# An antibody Fv against a phosphate-binding protein

The starting design was an antibody Fv seated against a helical stretch and adjoining loop of its target, the phosphate ABC transporter substrate-binding protein from Nitrosomonadales. All structures and outcomes described here were computed rather than measured.

Target: MMKLKLKLLSALLALVIGEAHAENVVVIGHAGLSKLNANTVQRIFTGKIIEIDGMHVTAVNHKAGALRDRFLQHYLNQKDDKYTAYWTVRRFIGKGIPPKELSSAAEVINFVQTTPGAIGYIDENELKPDLNVVSR

Starting design: VH: EVQLVQSGAEVKKPGASVKVSCKASGYNSTAYLTHWVRQAPGQGLEWIGYIVMALNFQTYARKFQGRVTMTADTSTSTVYMELSSLRSEDTAVYYCARLYMIGQGDDNYWGQGTLVTVSS VL: DVQVTQSPSSLSASVGDRVTITCRSSQSLLYSGGINLLSWYLHKPGKAPQLLIYEASNRASGVPDRFSGSGSGTDFTLTISSLQPEDFATYYCQQSLDGTITFGQGTKVEIK

The predicted pose of the binder on its target:
Amino acid sequence: MMKLKLKLLSALLALVIGEAHAENVVVIGHAGLSKLNANTVQRIFTGKIIEIDGMHVTAVNHKAGALRDRFLQHYLNQKDDKYTAYWTVRRFIGKGIPPKELSSAAEVINFVQTTPGAIGYIDENELKPDLNVVSR
Amino acid sequence: EVQLVQSGAEVKKPGASVKVSCKASGYNSTAYLTHWVRQAPGQGLEWIGYIVMALNFQTYARKFQGRVTMTADTSTSTVYMELSSLRSEDTAVYYCARLYMIGQGDDNYWGQGTLVTVSS
Amino acid sequence: DVQVTQSPSSLSASVGDRVTITCRSSQSLLYSGGINLLSWYLHKPGKAPQLLIYEASNRASGVPDRFSGSGSGTDFTLTISSLQPEDFATYYCQQSLDGTITFGQGTKVEIK
Repeated sequence: MMKLKLKLLSALLALVIGEAHAENVVVIGHAGLSKLNANTVQRIFTGKIIEIDGMHVTAVNHKAGALRDRFLQHYLNQKDDKYTAYWTVRRFIGKGIPPKELSSAAEVINFVQTTPGAIGYIDENELKPDLNVVSR
Repeated sequence: EVQLVQSGAEVKKPGASVKVSCKASGYNSTAYLTHWVRQAPGQGLEWIGYIVMALNFQTYARKFQGRVTMTADTSTSTVYMELSSLRSEDTAVYYCARLYMIGQGDDNYWGQGTLVTVSS
Repeated sequence: DVQVTQSPSSLSASVGDRVTITCRSSQSLLYSGGINLLSWYLHKPGKAPQLLIYEASNRASGVPDRFSGSGSGTDFTLTISSLQPEDFATYYCQQSLDGTITFGQGTKVEIK
């Protein structure tokens, strides 16, 4: 009786731990960029905010893929087709150009660390101690 | 391969409406502009407007405001252009197209065209 | 609305001739970053239009080197350096400023 309950609890705990290993998105910014709430991140990545505290902000995206989908779901509550369509129209009517697309966490980290006002996102598994996390 | 395939030719009487379809394949058409352009016999190219499937968002040229309606079916990747109150001057070949857009290079894909004839 | 006007409306030329077509816009087509939102198309009867030039001066993929575009702001030129038999067609300029599209009235290039 007790050994069976411990096995069921251990299996249940392993399932919970396995689900807790789901990849998380972190938003990183250039050194000196302040913490940002989710609404501000959303507005930056939709081109509605182009400046924070007198500094021009430059957002970068990943190319289409799972990390980008998680970012868009968490911060914009939108799928990639709607986000892409939003920028397609905005570009065509002259209201801005979508954030540049980069192919890897290494490229995003390098861009963010070398470009004043830059903001991007990475998988939490790619996080390093020297990165400025501005939103989680 | 990117393709835009349009519905077949139509013959209509003055005052009627016509609905032309354009099915996209080979790319995710839901996120991009689908333009409609026509050419009447002996005339130049004339832009009608565009639709963006994912947003259900349309823009029409001033000349066609009030007579044109563009709709989409995302499940079939198909857009529709309906022109109402037809007159003989609406006789034309109607094209759907994905045209050049700033920052996306030279993307340029056209449907095969749909002849709409308006005659009494 | 932005208007674009082509000149000439038609011309006659022989194979090997240099052909120049102009397009004038009612307002500047210069966009951010020095980019002019002006395209050139070739159109033959029974075929869909073909993009030749985008952003005033960039040749589209697969377009021969004899086609070139130039100009900025309100005045633009398409040049065919040595006309070939397949180049007899109607040519259109097209603006795409501010979320609208306007085509020029066309220039018909005919064999002499």

The prefixes H: and L: mark the binder's heavy and light chains, and target residues have no prefix. Numbering runs sequentially along each chain.

The interface centred on F92, which lay among H:L33, H:H35, H:Y50 and L:I101 and shared a backbone-to-backbone hydrogen bond with L:G99. CDR-H1 and CDR-H2 covered the helix face from D81 to V89, CDR-H3 met R91, and L:Y31 rested against G94.

## Step 1: H:F57E and H:G103D

H:F57 in CDR-H2 lay against V89, while H:G103 in CDR-H3 grazed R91. The pair was predicted to be tolerated, without gain, and the starting design remained the current lead. The glutamate lost touch with V89, whereas the aspartate settled against the positively charged R91, so a loss and a gain may have cancelled.

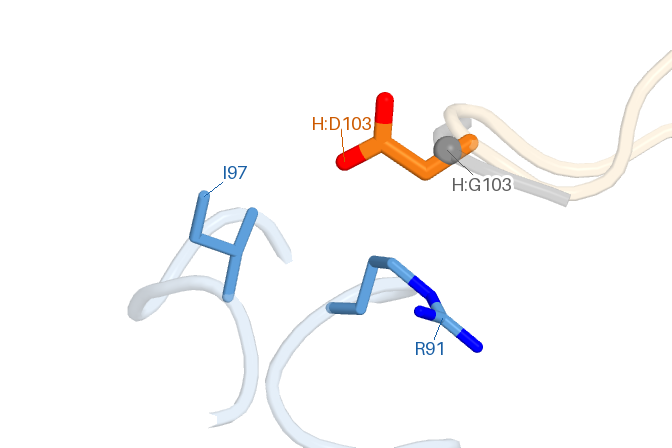
H:G103D is shown near R91 and I97, with the old side chain gray, the new one orange and target residues blue. The close-ups each come from a single predicted structure, whose polar contacts are dashed; the text follows the consensus of the predictions, so the two can differ.

## Step 2: H:I102W

H:I102 in CDR-H3 leaned on R91 and hydrogen-bonded to it through the backbone. With tryptophan the modelled interface improved, and this variant became the current lead. H:W102 kept both interactions and also reached I97, while the H:G103 backbone gained a hydrogen bond to R91. The broad indole probably covered nonpolar loop surface beyond the reach of isoleucine.

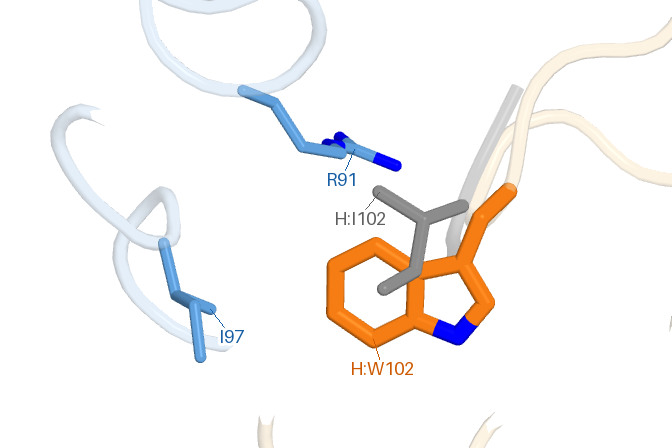
H:I102W is shown with R91 and I97.

## Step 3: L:S96V

L:S96 in CDR-L3 made only glancing contact with F92. The valine variant was a poorer predicted binder and was set aside. Valine pressed against F92, but the backbone hydrogen bonds from L:G99 to F92 and H:G103 to R91 disappeared. Its branched side chain may have nudged the target out of register.

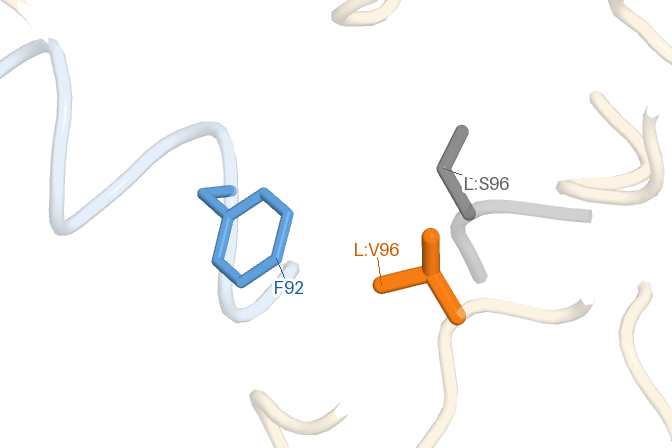
L:S96V is shown beside F92.

## Step 4: L:G99Y

Tyrosine replaced the CDR-L3 glycine whose backbone bonded to that of F92. The substitution was predicted to be severely damaging and was dropped. The binder could not be placed reliably, leaving its new contacts unknown. Glycine has no side chain and adopts unusual backbone angles, and either property may have permitted the close approach.

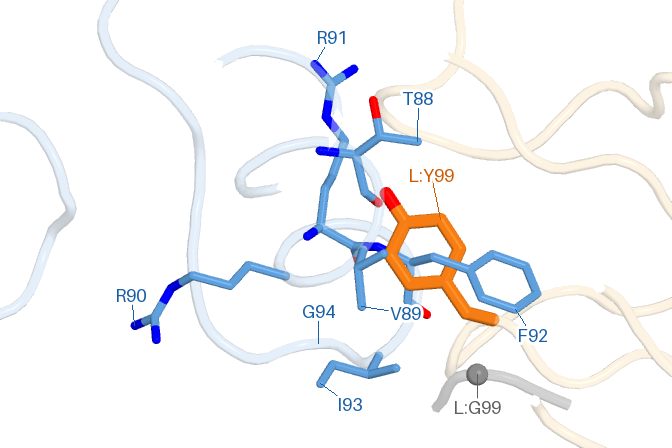
L:G99Y, laid onto the earlier design's pose, is shown with target residues T88 through G94.

## Step 5: H:Y32L and L:G99A

H:Y32 in CDR-H1 brushed T88, and L:G99 held the F92 backbone. This variant was far inferior to the current lead by the score. No dependable binding arrangement emerged. Even a methyl group may have been too much at L:99, although the loss of the tyrosine could also have contributed.

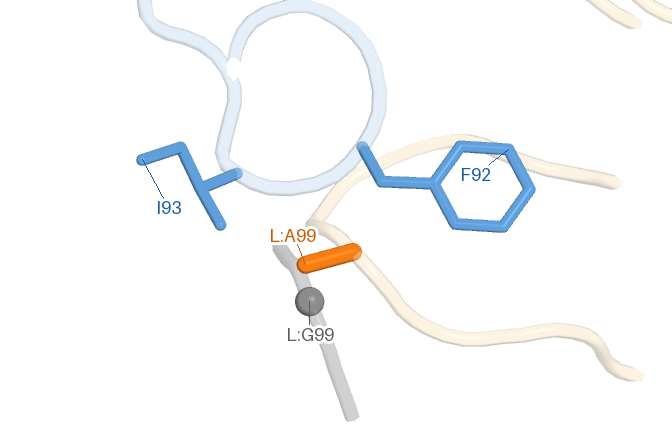
L:G99A is shown with F92 and I93.

## Step 6: H:A54E and L:S96F

H:A54 in CDR-H2 sat against D81 and K82, and L:S96 lay at the edge of F92. The modelled interface deteriorated sharply, and neither substitution was kept. The complex had no well-defined geometry. Glutamate might have been repelled by D81, or phenylalanine might have crowded F92, but their effects could not be separated.

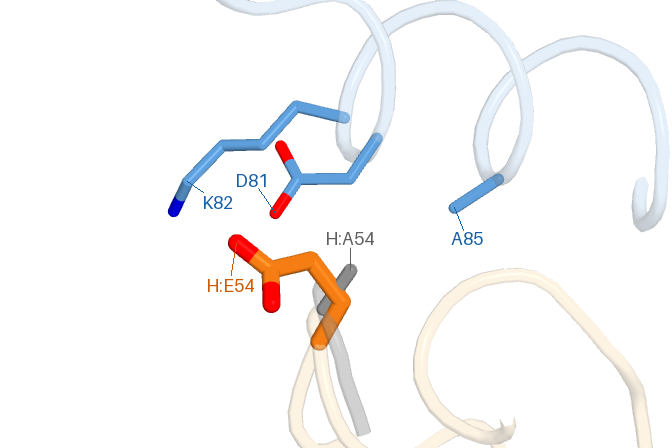
H:A54E is shown among D81, K82 and A85.

## Step 7: H:A31W and L:D98I

H:A31 in CDR-H1 fitted against D81, T84 and A85, with a backbone hydrogen bond to T88. L:D98 in CDR-L3 skimmed F92 and I93. Together the substitutions were expected to hurt badly, and the current lead stood.

The binder shifted, putting the tryptophan on Y86 and the isoleucine on F92. H:L33 traded T88 for V89, H:Y50 and H:F57 reached I93, H:H35 lost F92, and H:A54 lost K82. Plausibly the indole could not fit where alanine had, though it was not tested alone.

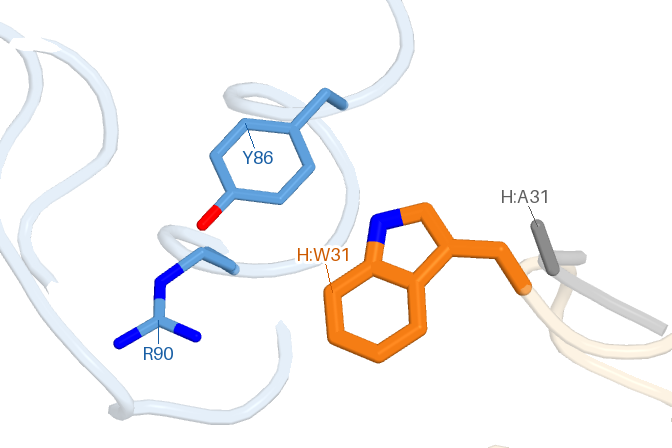
H:A31W is shown with Y86 and R90, with the old binder laid onto the new pose.

## Step 8: L:G99L

Leucine was placed at the glycine that bonded to the F92 backbone. The result was a much poorer predicted binder, which was discarded. It had no trustworthy placement on the target. Since an aliphatic residue fared like tyrosine, the likely problem was added bulk or lost backbone freedom rather than aromatic character.

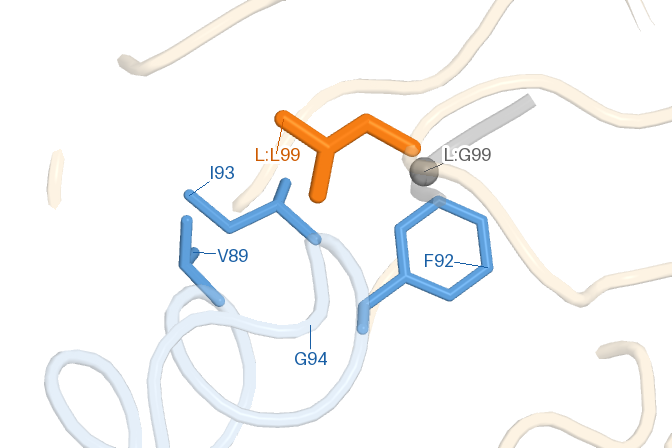
L:G99L, laid onto the earlier design's pose, is shown with V89, F92, I93 and G94.

## Step 9: H:L33V

H:L33 in CDR-H1 bridged T88 and F92. Valine here was predicted to be highly damaging, so leucine stayed. The variant's position on the target was uncertain. Although both residues are hydrophobic, valine is shorter and branches nearer the backbone, and it probably could not fill the same space.

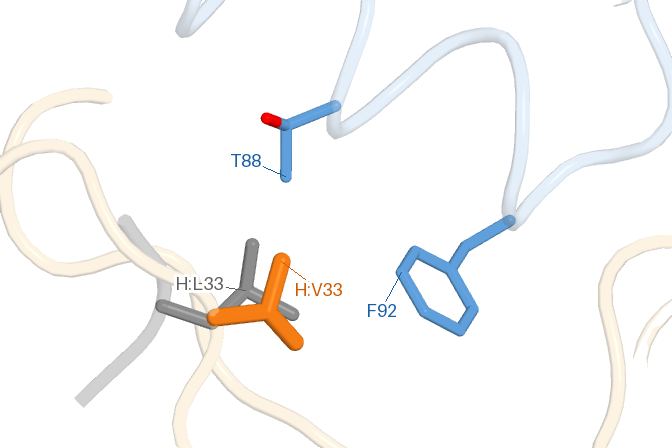
H:L33V is shown with T88 and F92.

## Step 10: H:D107S and L:D98N

H:D107 in CDR-H3 had no persistent contact with the target, and L:D98 lightly touched F92 and I93. Superior by the score, the double variant became the current lead. Serine remained out of contact and asparagine remained marginal, so the contacts did not explain the gain. Removing two negative charges may have improved the electrostatics or the loop conformations.

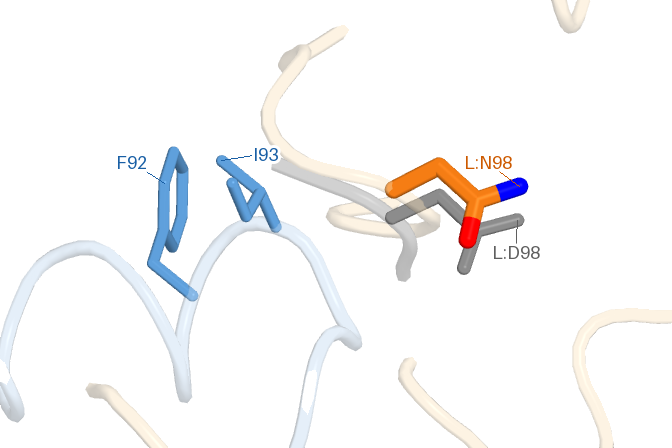
L:D98N is shown near F92 and I93.

## Step 11: H:T30H and H:H35W

In CDR-H1, H:T30 grazed D81 and A85, while H:H35 lined the pocket around F92. The modelled interface deteriorated greatly, and the pair was abandoned.

The new histidine only brushed D81, and the new tryptophan still met F92. H:W102 gained W87 and P98, and L:E55 formed a salt bridge with R91. However, T88 lost its hydrogen bond to H:A31 and its contact with H:M101, and H:F57 left V89. A larger ring in the pocket may have levered the helix from its seat.

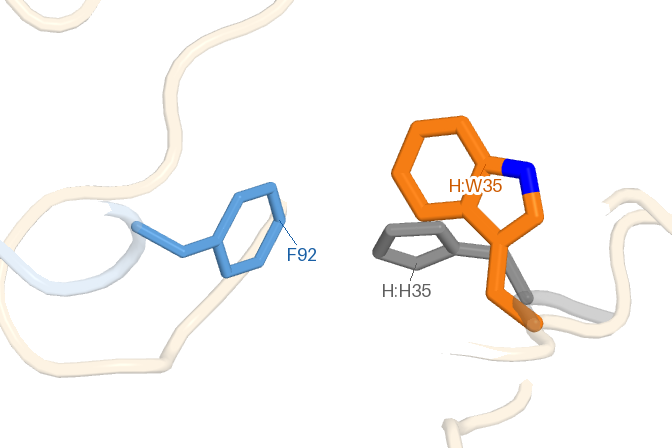
H:H35W is shown beside F92.

## Step 12: H:F57L and H:M101Q

H:F57 covered V89, and H:M101 in CDR-H3 lay across T88, R91 and F92. The combination was predicted to be advantageous and was carried forward as the current lead.

Leucine retained V89, while glutamine stayed against F92 and hydrogen-bonded to the T88 backbone. Nearby, H:Y32 gained T84 and H:A31 lost A85. Glutamine offers methionine's approximate length with an amide tip, which may have anchored the helix more precisely, but either substitution could have supplied the benefit.

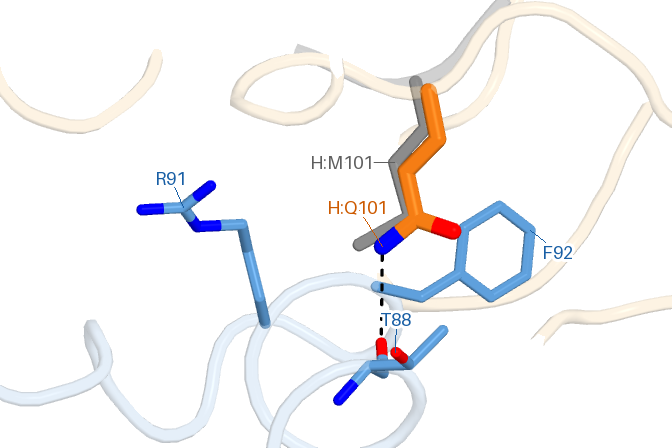
H:M101Q is shown with T88, R91 and F92.

## Step 13: H:Y32N and L:G99L

H:Y32 now rested on T84, and L:G99 still bonded to the F92 backbone. These substitutions were expected to hurt severely and were not retained. No reliable complex was obtained. L:G99L alone had behaved similarly in step 8, so it probably sufficed here, leaving the effect of asparagine unknown.

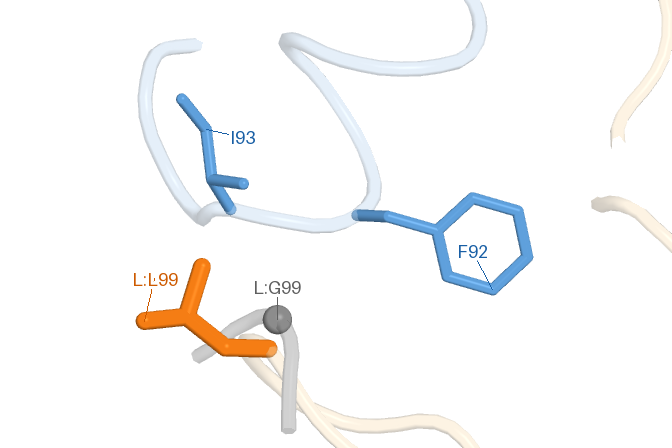
L:G99L is shown with F92 and I93.

## Step 14: L:G99F

Phenylalanine took the place of the glycine partnering the F92 backbone. By the score the variant was far inferior, and the current lead was unchanged. Its orientation on the target was unresolved, as with every other replacement of this glycine, again suggesting that the site could not accommodate a side chain.

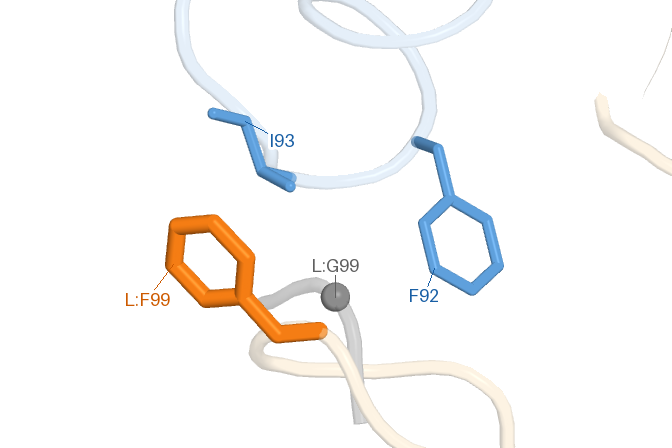
L:G99F is shown next to F92 and I93.

## The final design and what the target favored

The best design came from step 12 and was a far better predicted binder than the start, with a confidently modelled interface. It carried H:F57L, H:M101Q, H:I102W, H:D107S and L:D98N.

Final design: VH: EVQLVQSGAEVKKPGASVKVSCKASGYNSTAYLTHWVRQAPGQGLEWIGYIVMALNLQTYARKFQGRVTMTADTSTSTVYMELSSLRSEDTAVYYCARLYQWGQGDSNYWGQGTLVTVSS VL: DVQVTQSPSSLSASVGDRVTITCRSSQSLLYSGGINLLSWYLHKPGKAPQLLIYEASNRASGVPDRFSGSGSGTDFTLTISSLQPEDFATYYCQQSLNGTITFGQGTKVEIK

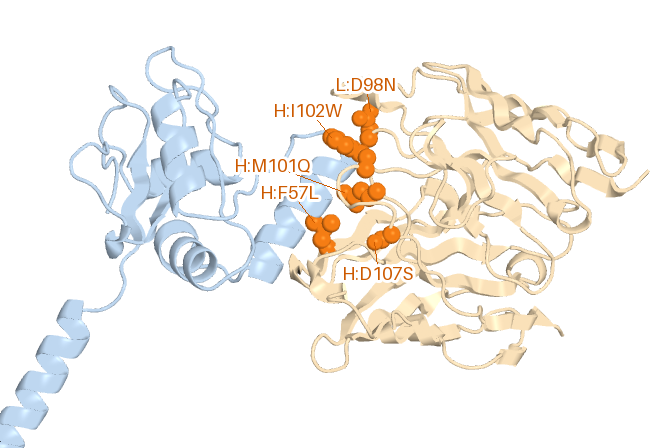
The final complex is shown with the target pale blue, the binder pale orange and the side chains that differ from the start as orange spheres.

The predictions favored a snug enclosure of F92 by H:L33, H:H35, H:Y50 and L:I101, with glycine at L:99 to meet its backbone and a small serine at L:96. Along the helix, they favored keeping alanine at H:31 and H:54 and accepted leucine at H:57 against V89. A large aromatic residue at H:102, spanning R91 and I97, gave the only gain traced to one substitution. A hydrogen-bonding glutamine at H:101 and neutral polar residues at H:107 and L:98 were favored within paired changes.

The predictions argued most clearly against replacing L:G99 or shortening H:L33, and less strongly against enlarging L:S96. Bulky residues at H:31 or H:35 and an acid at H:54 were suspect, though tested only in pairs. New contacts were generally expected to help when the existing fit around T88 and F92 was preserved.